Redesigning a nanobody against a limonene-1,2-epoxide hydrolase domain protein

The target was a bacterial limonene-1,2-epoxide hydrolase domain-containing protein: MTPLETVNAFIQALENRNVDAAVALVSDNCEYDNVPMGKVFGPEAISTMLKPMIEGCSEVAWPVHREAATGNYVFNERTDKFHMPFGWLEIPVTGVWEVIDGKITLWRDYFDMQTYLKQLPSA

The starting nanobody, numbered sequentially along its chain, was: EVQLVESGGGLVKPGGSLRLSCAASGFDPDLYMMAWFRQAPGKEREFVSAIGINGRTYYVDSVKGRFTISRDNAKNSLYLQMNSLRAEDTAVYYCAAGYFLFLTEDHILYWGQGTLVTVSS

Structure prediction before any mutation:
């Protein structure tokens, strides 16, 4: 698979709510960086972070609006949508990815934290 | 076993200050965000402030410039310094913790028992 195909397979696995399939595509030292919040490393930490989020919603849709690849790097602009018990949560995200030998080595997401926080239920 | 225990609530006059504390145990502070929420009598629980594992801080607009969130990972503690308190800040304040995002069902986002803050003349 190309770097672009690898990243899109990862997103599709998350859209299918299959975190195990998604983390099978990451390298042992993959940097997952949620820029507003901080970073973790490797498939175990990434799975630990993703499973509560993905399993807590009934539908995951991450439409990719624009994408480009050059060498081992992939760039995408997307909206990460999650159907939570309180309703849809939608986060505009720009992602920077690196793929080496069919494994994601970098997943860095830029997004506005206040856009996310304003969508949390008041209770 | 995750536990969050709040303290520092009380009665204070308008314009006064309080400092809330939350003692945390049972999880790795390097892997989780912490937050403060509040619930006024008869109202829904609302977000107040959060702090990421990278130390970035976030506030609801109504408390910006008055409240300061901080954490001490060595003590596994979260704090909320509340200055210039107003009557509308009267609420039970809850400490909360969860991995990275607060996009979770209640069983994934851990809550403390709450501490009452009353702002009254």
């Amino acid at each position: 698979m190309t770097p672009l195909e690898t990243v899109n397979a990862f997103i599709q696995a998350l859209e299918n709510r299959n975190v195990d399939a998604a983390v099978a595509l990451v390298s042992d030292n993959c940097e997952y960086d949620n820029v507003p919040m901080g970073k973790v490393f490797g498939p175990e930490a990434i799975s630990t972070m993703l499973k509560p989020m993905i399993e807590g919603c009934s539908e995951v849709a991450w439409p990719v609006h624009r994408e480009a690849a050059t060498g081992n790097y992939v760039f995408n602009e997307r909206t990460d949508k999650f159907h939570m018990p309180f309703g849809w949560l939608e986060i505009p995200v720009t992602g920077v990815w690196e793929v080496i030998d069919g494994k994601i080595t970098l997943w860095r997401d830029y997004f506005d934290m206040q856009t996310y926080l304003k969508q949390l239920p008041s209770a | 076993e995750v536990q969050l225990v709040e303290s520092g609530g009380g009665l204070v006059k308008p314009g006064g200050s309080l400092r809330l504390s939350c003692a945390a145990s049972g999880f790795d502070p390097d892997l989780y965000m912490m937050a403060w929420f509040r619930q006024a009598p008869g109202k829904e629980r609302e977000f107040v402030s959060a702090i990421g594992i990278n130390g970035r801080t976030y506030y609801v607009d109504s408390v910006k410039g008055r409240f300061t969130i901080s954490r001490d990972n060595a003590k596994n503690s979260l704090y909320l310094q509340m200055n210039s308190l107003r009557a509308e800040d009267t609420a039970v304040y809850y400490c909360a913790a969860g991995y990275f995002l607060f996009l979770t069902e209640d069983h994934i986002l851990y809550w403390g028992q709450g501490t009452l803050v009353t702002v009254s003349s």

All structures and outcomes here were computed rather than measured, with the effect of each change inferred from how a structure prediction model scored the interface.

The first step changed N to M at position 54, in the binder's CDR2. The asparagine had hydrogen-bonded to the backbone of target V35 and P36, paired main chain to main chain with M37, and rested against M37 and G38. Predicted affinity was far lower, and the starting sequence remained the working design. No reliable pose emerged, probably because methionine lacks the amide that held this target backbone.

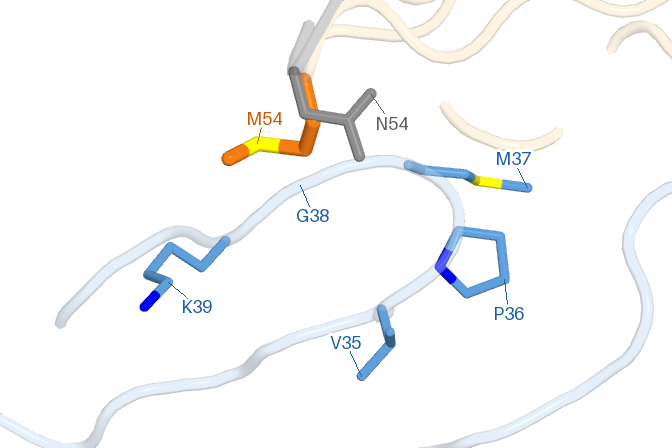
N to M at position 54, overlaid on the earlier pose, with the old side chain gray, the new one orange and target V35 to K39 blue. The close-ups each come from a single predicted structure, whose polar contacts are dashed; the discussion ignores those that don't recur across predictions.

Next came Y to R at position 99 in CDR3, where the ring had lain against target T48 and P52. The change was predicted to be harmless but no help, and was not kept. Arginine retained only the T48 contact, suggesting that an aromatic ring was dispensable here.

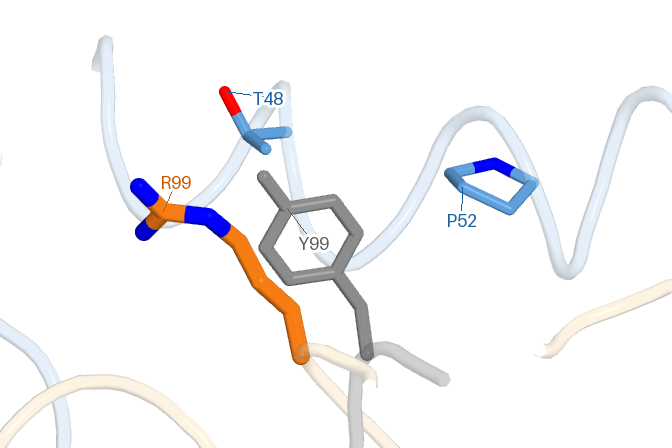
Y to R at position 99, beside target T48 and P52.

Further along CDR3, T to V at position 104 replaced a residue that only grazed target M84. Predicted affinity was higher, and valine entered the working design. It packed against target F86 and P121. Exchanging a hydroxyl for a methyl preserves the branched shape, and presumably suited these nonpolar neighbors better.

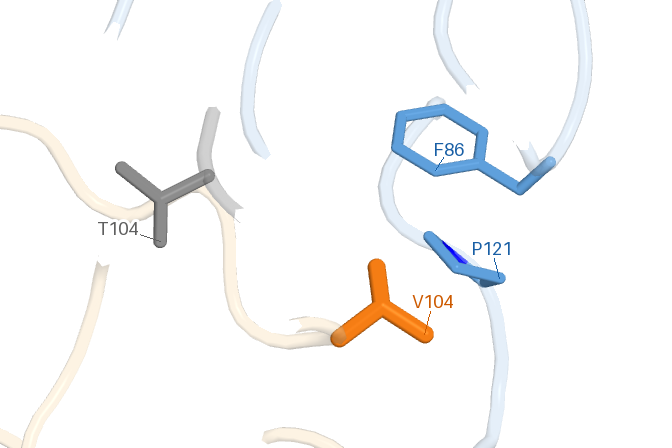
T to V at position 104, near target F86 and P121, with the old binder overlaid on the new pose.

The following step made F to L at position 102 in CDR3. Phenylalanine had contacted target M53 and M84, with its backbone hydrogen-bonded to Y116. The variant was superior by the score and was carried forward. Leucine settled among target M53, F86 and L120, while the backbone bonding to Y116 passed from binder positions 101 and 102 to F100. A smaller hydrophobic side chain may have let the loop seat more comfortably.

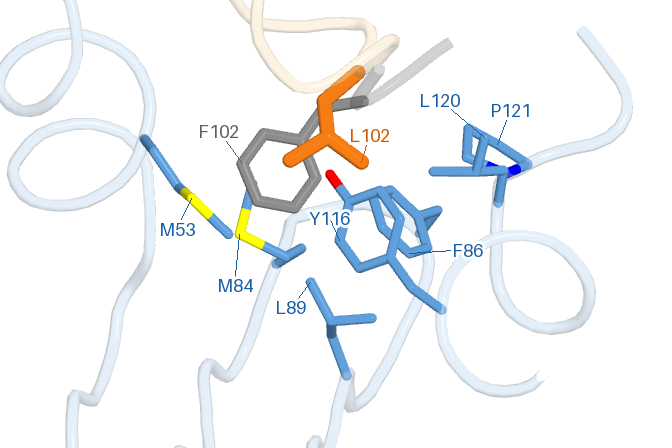
F to L at position 102, among target residues including M53, M84, F86, Y116 and L120.

F to G at position 100 altered a CDR3 residue that lay against target M37, M49 and M53 and made that backbone bond to Y116. This was expected to hurt, so phenylalanine stayed. Glycine scarcely reached target M37 and Y116, and the binder shifted. The likely cost was an unfilled methionine-rich patch, perhaps compounded by a more flexible loop.

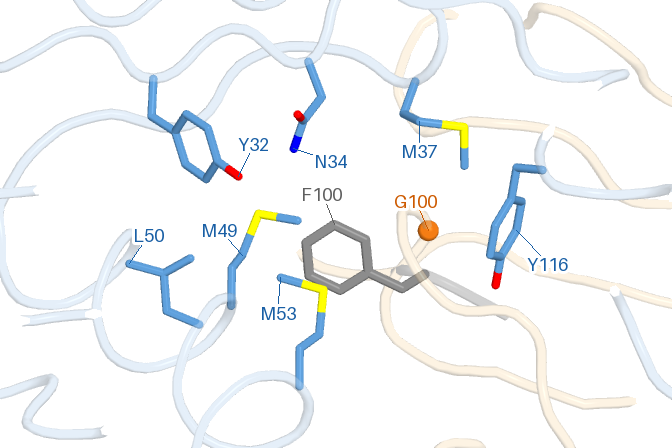
F to G at position 100, with target residues including M37, M49, M53 and Y116.

Two changes then came together: Y to T at position 59 in CDR2 and L to V at position 101 in CDR3. The tyrosine had brushed target Q114, and the leucine had lightly touched target Y116, L117 and L120. The pair was far inferior by the score and was discarded. The binder could not be placed with confidence. Such faint contacts did not explain so large a loss, and neither change could be singled out.

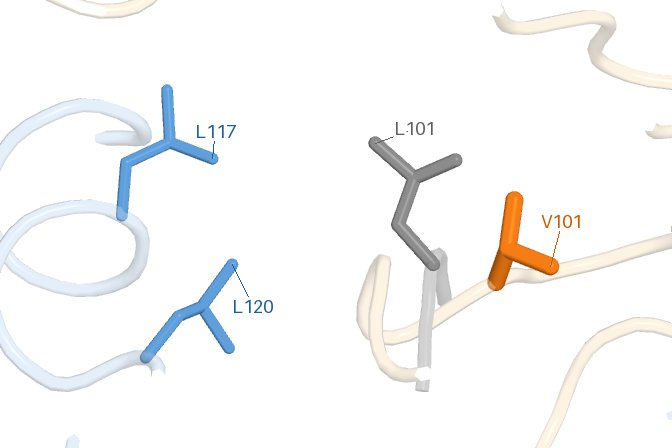
L to V at position 101, near target L117 and L120.

The next step combined M to I at position 33 in CDR1, R to N at position 56 in CDR2 and Y to T at position 99 in CDR3. The methionine had contacted target M37 and M113, and the arginine had skimmed target V35 and P36. The tyrosine by now lay against target N34, M37 and M49, hydrogen-bonding to N34 and the G38 backbone. Together the changes were predicted to be helpful, and all three joined the working design.

In a shifted pose, binder I33 touched target M37, binder T99 touched target M49, and binder N56 hydrogen-bonded to the backbone of target P36. That added bond and the shorter side chains may have allowed a closer fit, although the credit belonged to the set.

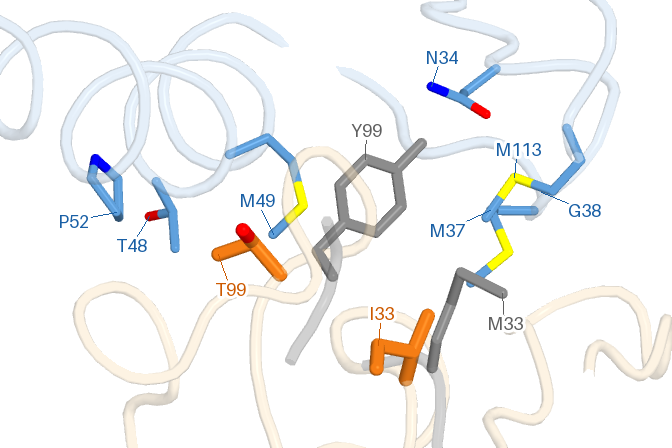
Y to T at position 99 and M to I at position 33, with target residues including N34, M37, M49 and M113.

L to K at position 109 involved a CDR3 residue in glancing contact with target P52. Predicted affinity was essentially unchanged, and leucine was retained. Lysine found no stable partner on the target, so its charge could probably remain in solvent at the rim.

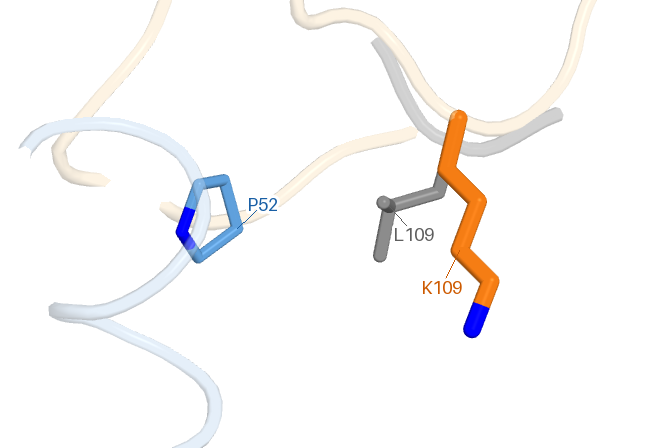
L to K at position 109, beside target P52.

The same exchange, L to K at position 103, was tried where the CDR3 leucine leaned on target Y116 and bonded to it through the backbone. It was predicted to be very harmful and was dropped. Lysine made only a faint contact with target F86, and binder F47 lost its packing against target L120. A charged group was probably a poor match for this hydrophobic surface.

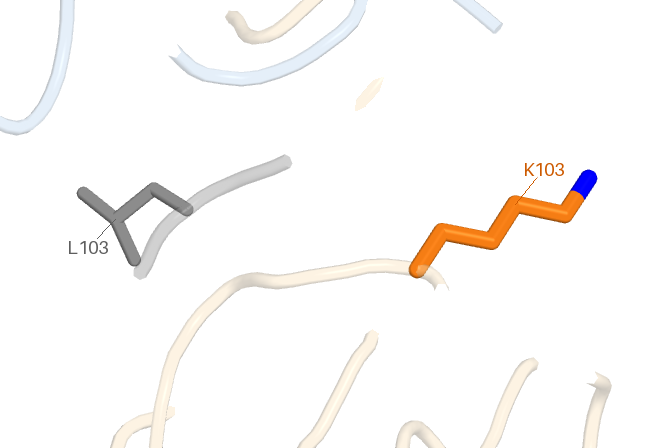
L to K at position 103, with the old binder overlaid on the new pose and no target residue near enough to draw.

L to D at position 103 was then paired with L to F at position 109, replacing the leucines that engaged target Y116 and grazed target P52, respectively. Predicted affinity was lower, and both leucines stayed. Aspartate only skirted target F86, L120 and P121, and phenylalanine had no steady contact. Lost nonpolar packing at binder position 103 would fit the lysine result there, but this step did not isolate it.

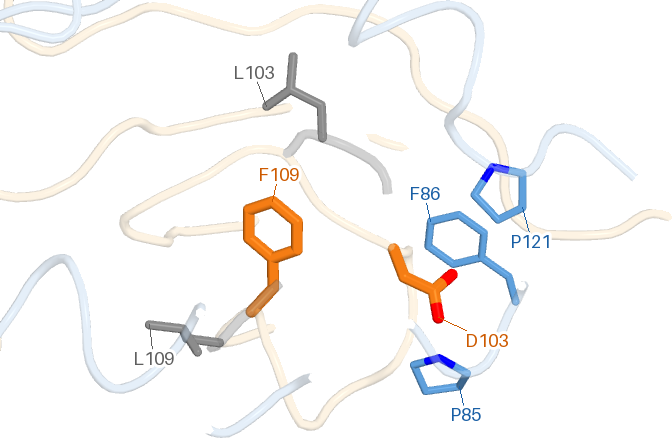
L to D at position 103 and L to F at position 109, near target P85, F86 and P121, with the old binder overlaid on the new pose.

Another step spanned all three loops, with Y to F at position 32, N to S at position 54 and L to I at position 102. The tyrosine had just reached target T48, the asparagine had held target V35 to G38, and the leucine had packed against target M53, L89 and Y116. By the score this variant was far inferior, and it was set aside. Phenylalanine made no steady contact, and isoleucine merely brushed target Y116. Serine kept the main-chain bond to target M37 but lost the bonds to V35 and P36. Its shorter reach was a plausible cause, though the lost packing at binder position 102 could also have mattered.

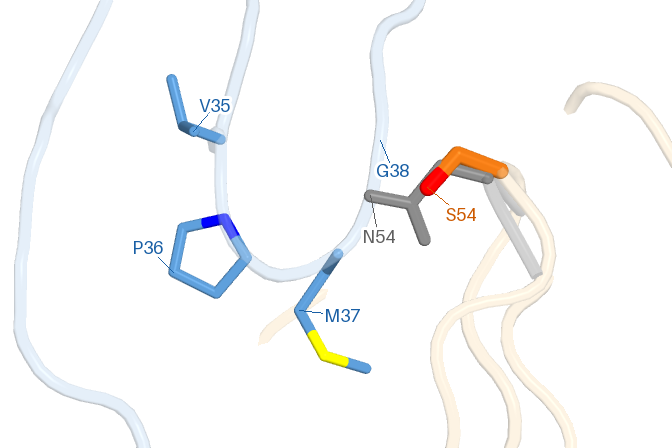
N to S at position 54, alongside target V35, P36, M37 and G38.

L to F at position 101 was tested alone, at a CDR3 site that now contacted target Y32, M49, L50 and M53. It was expected neither to help nor to hurt, and was not adopted. The ring kept the contacts with target Y32 and M53. The site apparently had room for a larger hydrophobic group without rewarding it.

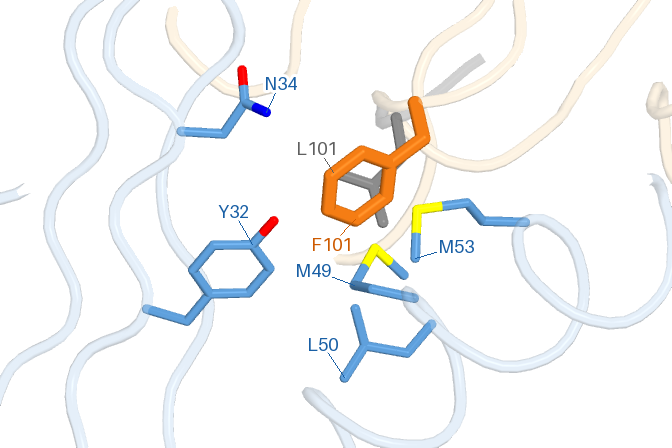
L to F at position 101, among target Y32, N34, M49, L50 and M53.

Back in CDR2, Y to M at position 58 replaced a tyrosine that hydrogen-bonded to the target P36 backbone and covered P36, M37 and M113. The change was predicted to be harmful, leaving the working design as it was. Methionine reached target M37, M113 and L117 but gave up both interactions with P36. Hydrophobic contact alone seemed unable to replace a ring carrying a hydroxyl.

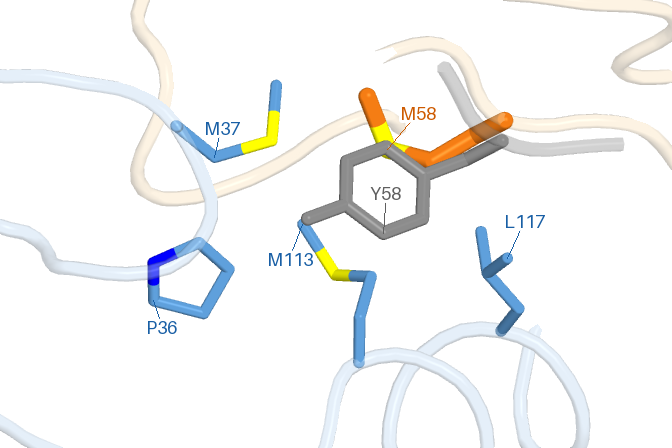
Y to M at position 58, with target P36, M37, M113 and L117.

N to L at position 54 then came with L to Y at position 103. The asparagine had gripped the target backbone from V35 to M37, and the leucine had sat against target Y116. Predicted affinity was much lower, and neither change was kept. There was no trustworthy pose to inspect. Leucine is about the size of asparagine but cannot make its side-chain hydrogen bonds, which may account for the loss; the tyrosine's share remained unknown.

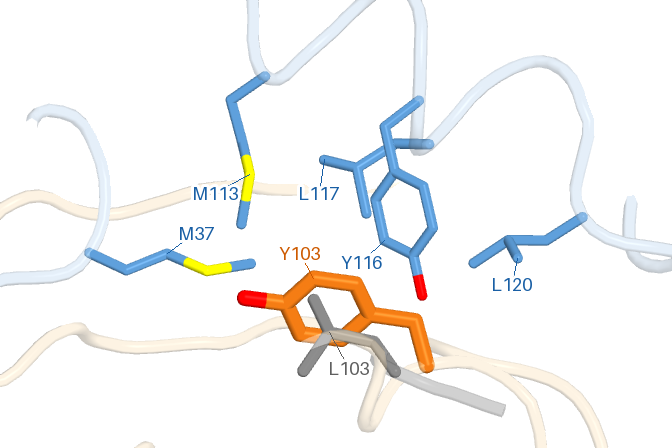
L to Y at position 103, with target M37, M113, Y116, L117 and L120.

The next pair was I to L at position 53 in CDR2 and H to L at position 107 in CDR3. The isoleucine had shared a main-chain hydrogen bond with target M37. The histidine had bonded to the target P52 backbone and contacted P52, M53, G56 and M84. This combination was expected to help and became the working design.

Binder L53 preserved the main-chain bond, and binder L107 rested on target G56 and M84. Meanwhile binder L101 left target Y32 and M49 for F82 and Y116, gaining a backbone bond to the latter. The benefit may have come from this repacking, but could not be assigned to either change alone.

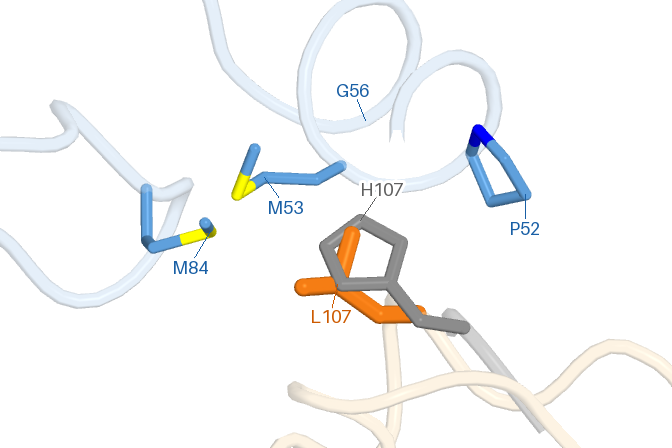
H to L at position 107, near target P52, M53, G56 and M84.

N to R at position 54 followed, with the asparagine still making its hydrogen bonds and contacts along target V35 to G38. The change was expected to hurt badly and was rejected. Arginine formed a salt bridge with target D33 and kept a bond to V35, but lost those to P36 and M37 and approached the positive charge of K39. Binder N56 also lost its bond to target P36. The salt bridge apparently could not pay for the disrupted network.

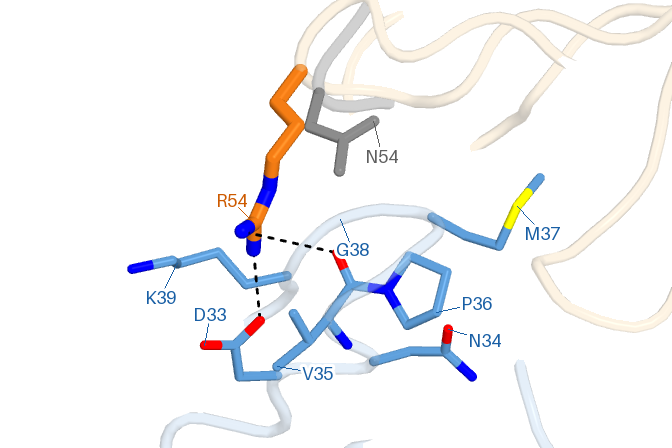
N to R at position 54, along target D33 to K39.

P to I at position 29 in CDR1 was combined with L to P at position 101 in CDR3. The original proline had no steady target contact, whereas the leucine touched target M53, F82 and Y116 and made a backbone bond to Y116. The result was inferior by the score and was not carried forward. Isoleucine likewise found no lasting contact, and the new proline lost both target F82 and the Y116 bond. Proline's restricted backbone and missing amide hydrogen offered a likely reason, though binder L31 also lost its contacts, so the CDR1 change may have contributed.

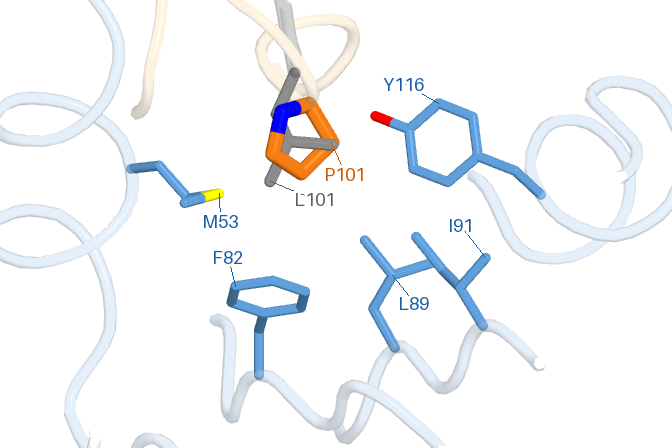
L to P at position 101, among target M53, F82, L89, I91 and Y116.

Within CDR3, T to N at position 99 was tried with L to E at position 107. The threonine had contacted target M49 and P52, and the leucine target G56 and M84. Predicted affinity was lower, and the working design stood. Asparagine kept only target M49 and glutamate only target M84, while binder L101 lost packing against target F82 and Y116. More polar side chains probably suited these nonpolar surfaces less well, although their separate effects were unresolved.

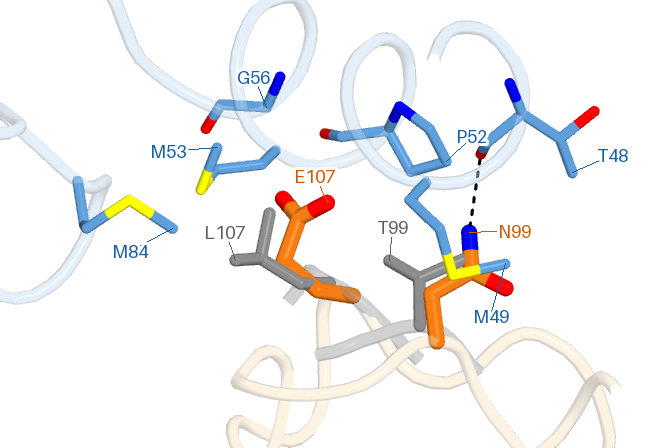
T to N at position 99 and L to E at position 107, with target residues including M49, P52, G56 and M84.

The best design overall therefore carried I33, L53, N56, T99, L102, V104 and L107. It was far superior to the start by the score, and its interface was predicted with confidence.

Its sequence was: EVQLVESGGGLVKPGGSLRLSCAASGFDPDLYIMAWFRQAPGKEREFVSAIGLNGNTYYVDSVKGRFTISRDNAKNSLYLQMNSLRAEDTAVYYCAAGTFLLLVEDLILYWGQGTLVTVSS

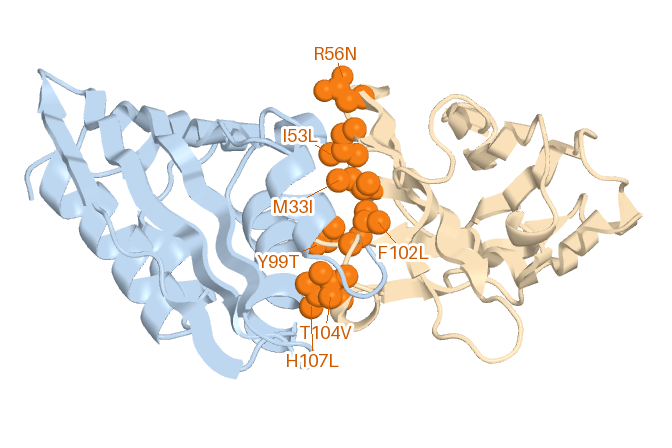
The whole final complex, with the target pale blue, the binder pale orange and the side chains that differ from the start as orange spheres.

Taken together, the predictions favored a binder whose CDR2 hydrogen-bonded to the target backbone from V35 to M37. Binder N54 was central, since every variant that replaced it had far lower predicted affinity. Beside it, the binder's position 53 contributed its main chain, N56 a short polar side chain, and Y58 both a ring and a hydrogen bond.

Around that anchor, the predictions favored hydrophobic packing. Binder F100 supplied a large ring against target Y32, M37 and M49, and binder position 101 accepted leucine or phenylalanine near target M53. Binder L103 and framework F47 covered the target surface from M113 to L120. Leucine was preferred to phenylalanine at binder position 102, and valine to threonine at 104, while I33, L53, N56, T99 and L107 were supported only in combination. The predictions argued against replacing the binder's N54 or Y58, stripping the side chain from position 100, or putting charge at 103. Less certainly, because these came with other changes, they disfavored valine or proline at 101 and glutamate at 107. Positive charge was tolerated at binder positions 99 and 109, but brought no predicted gain.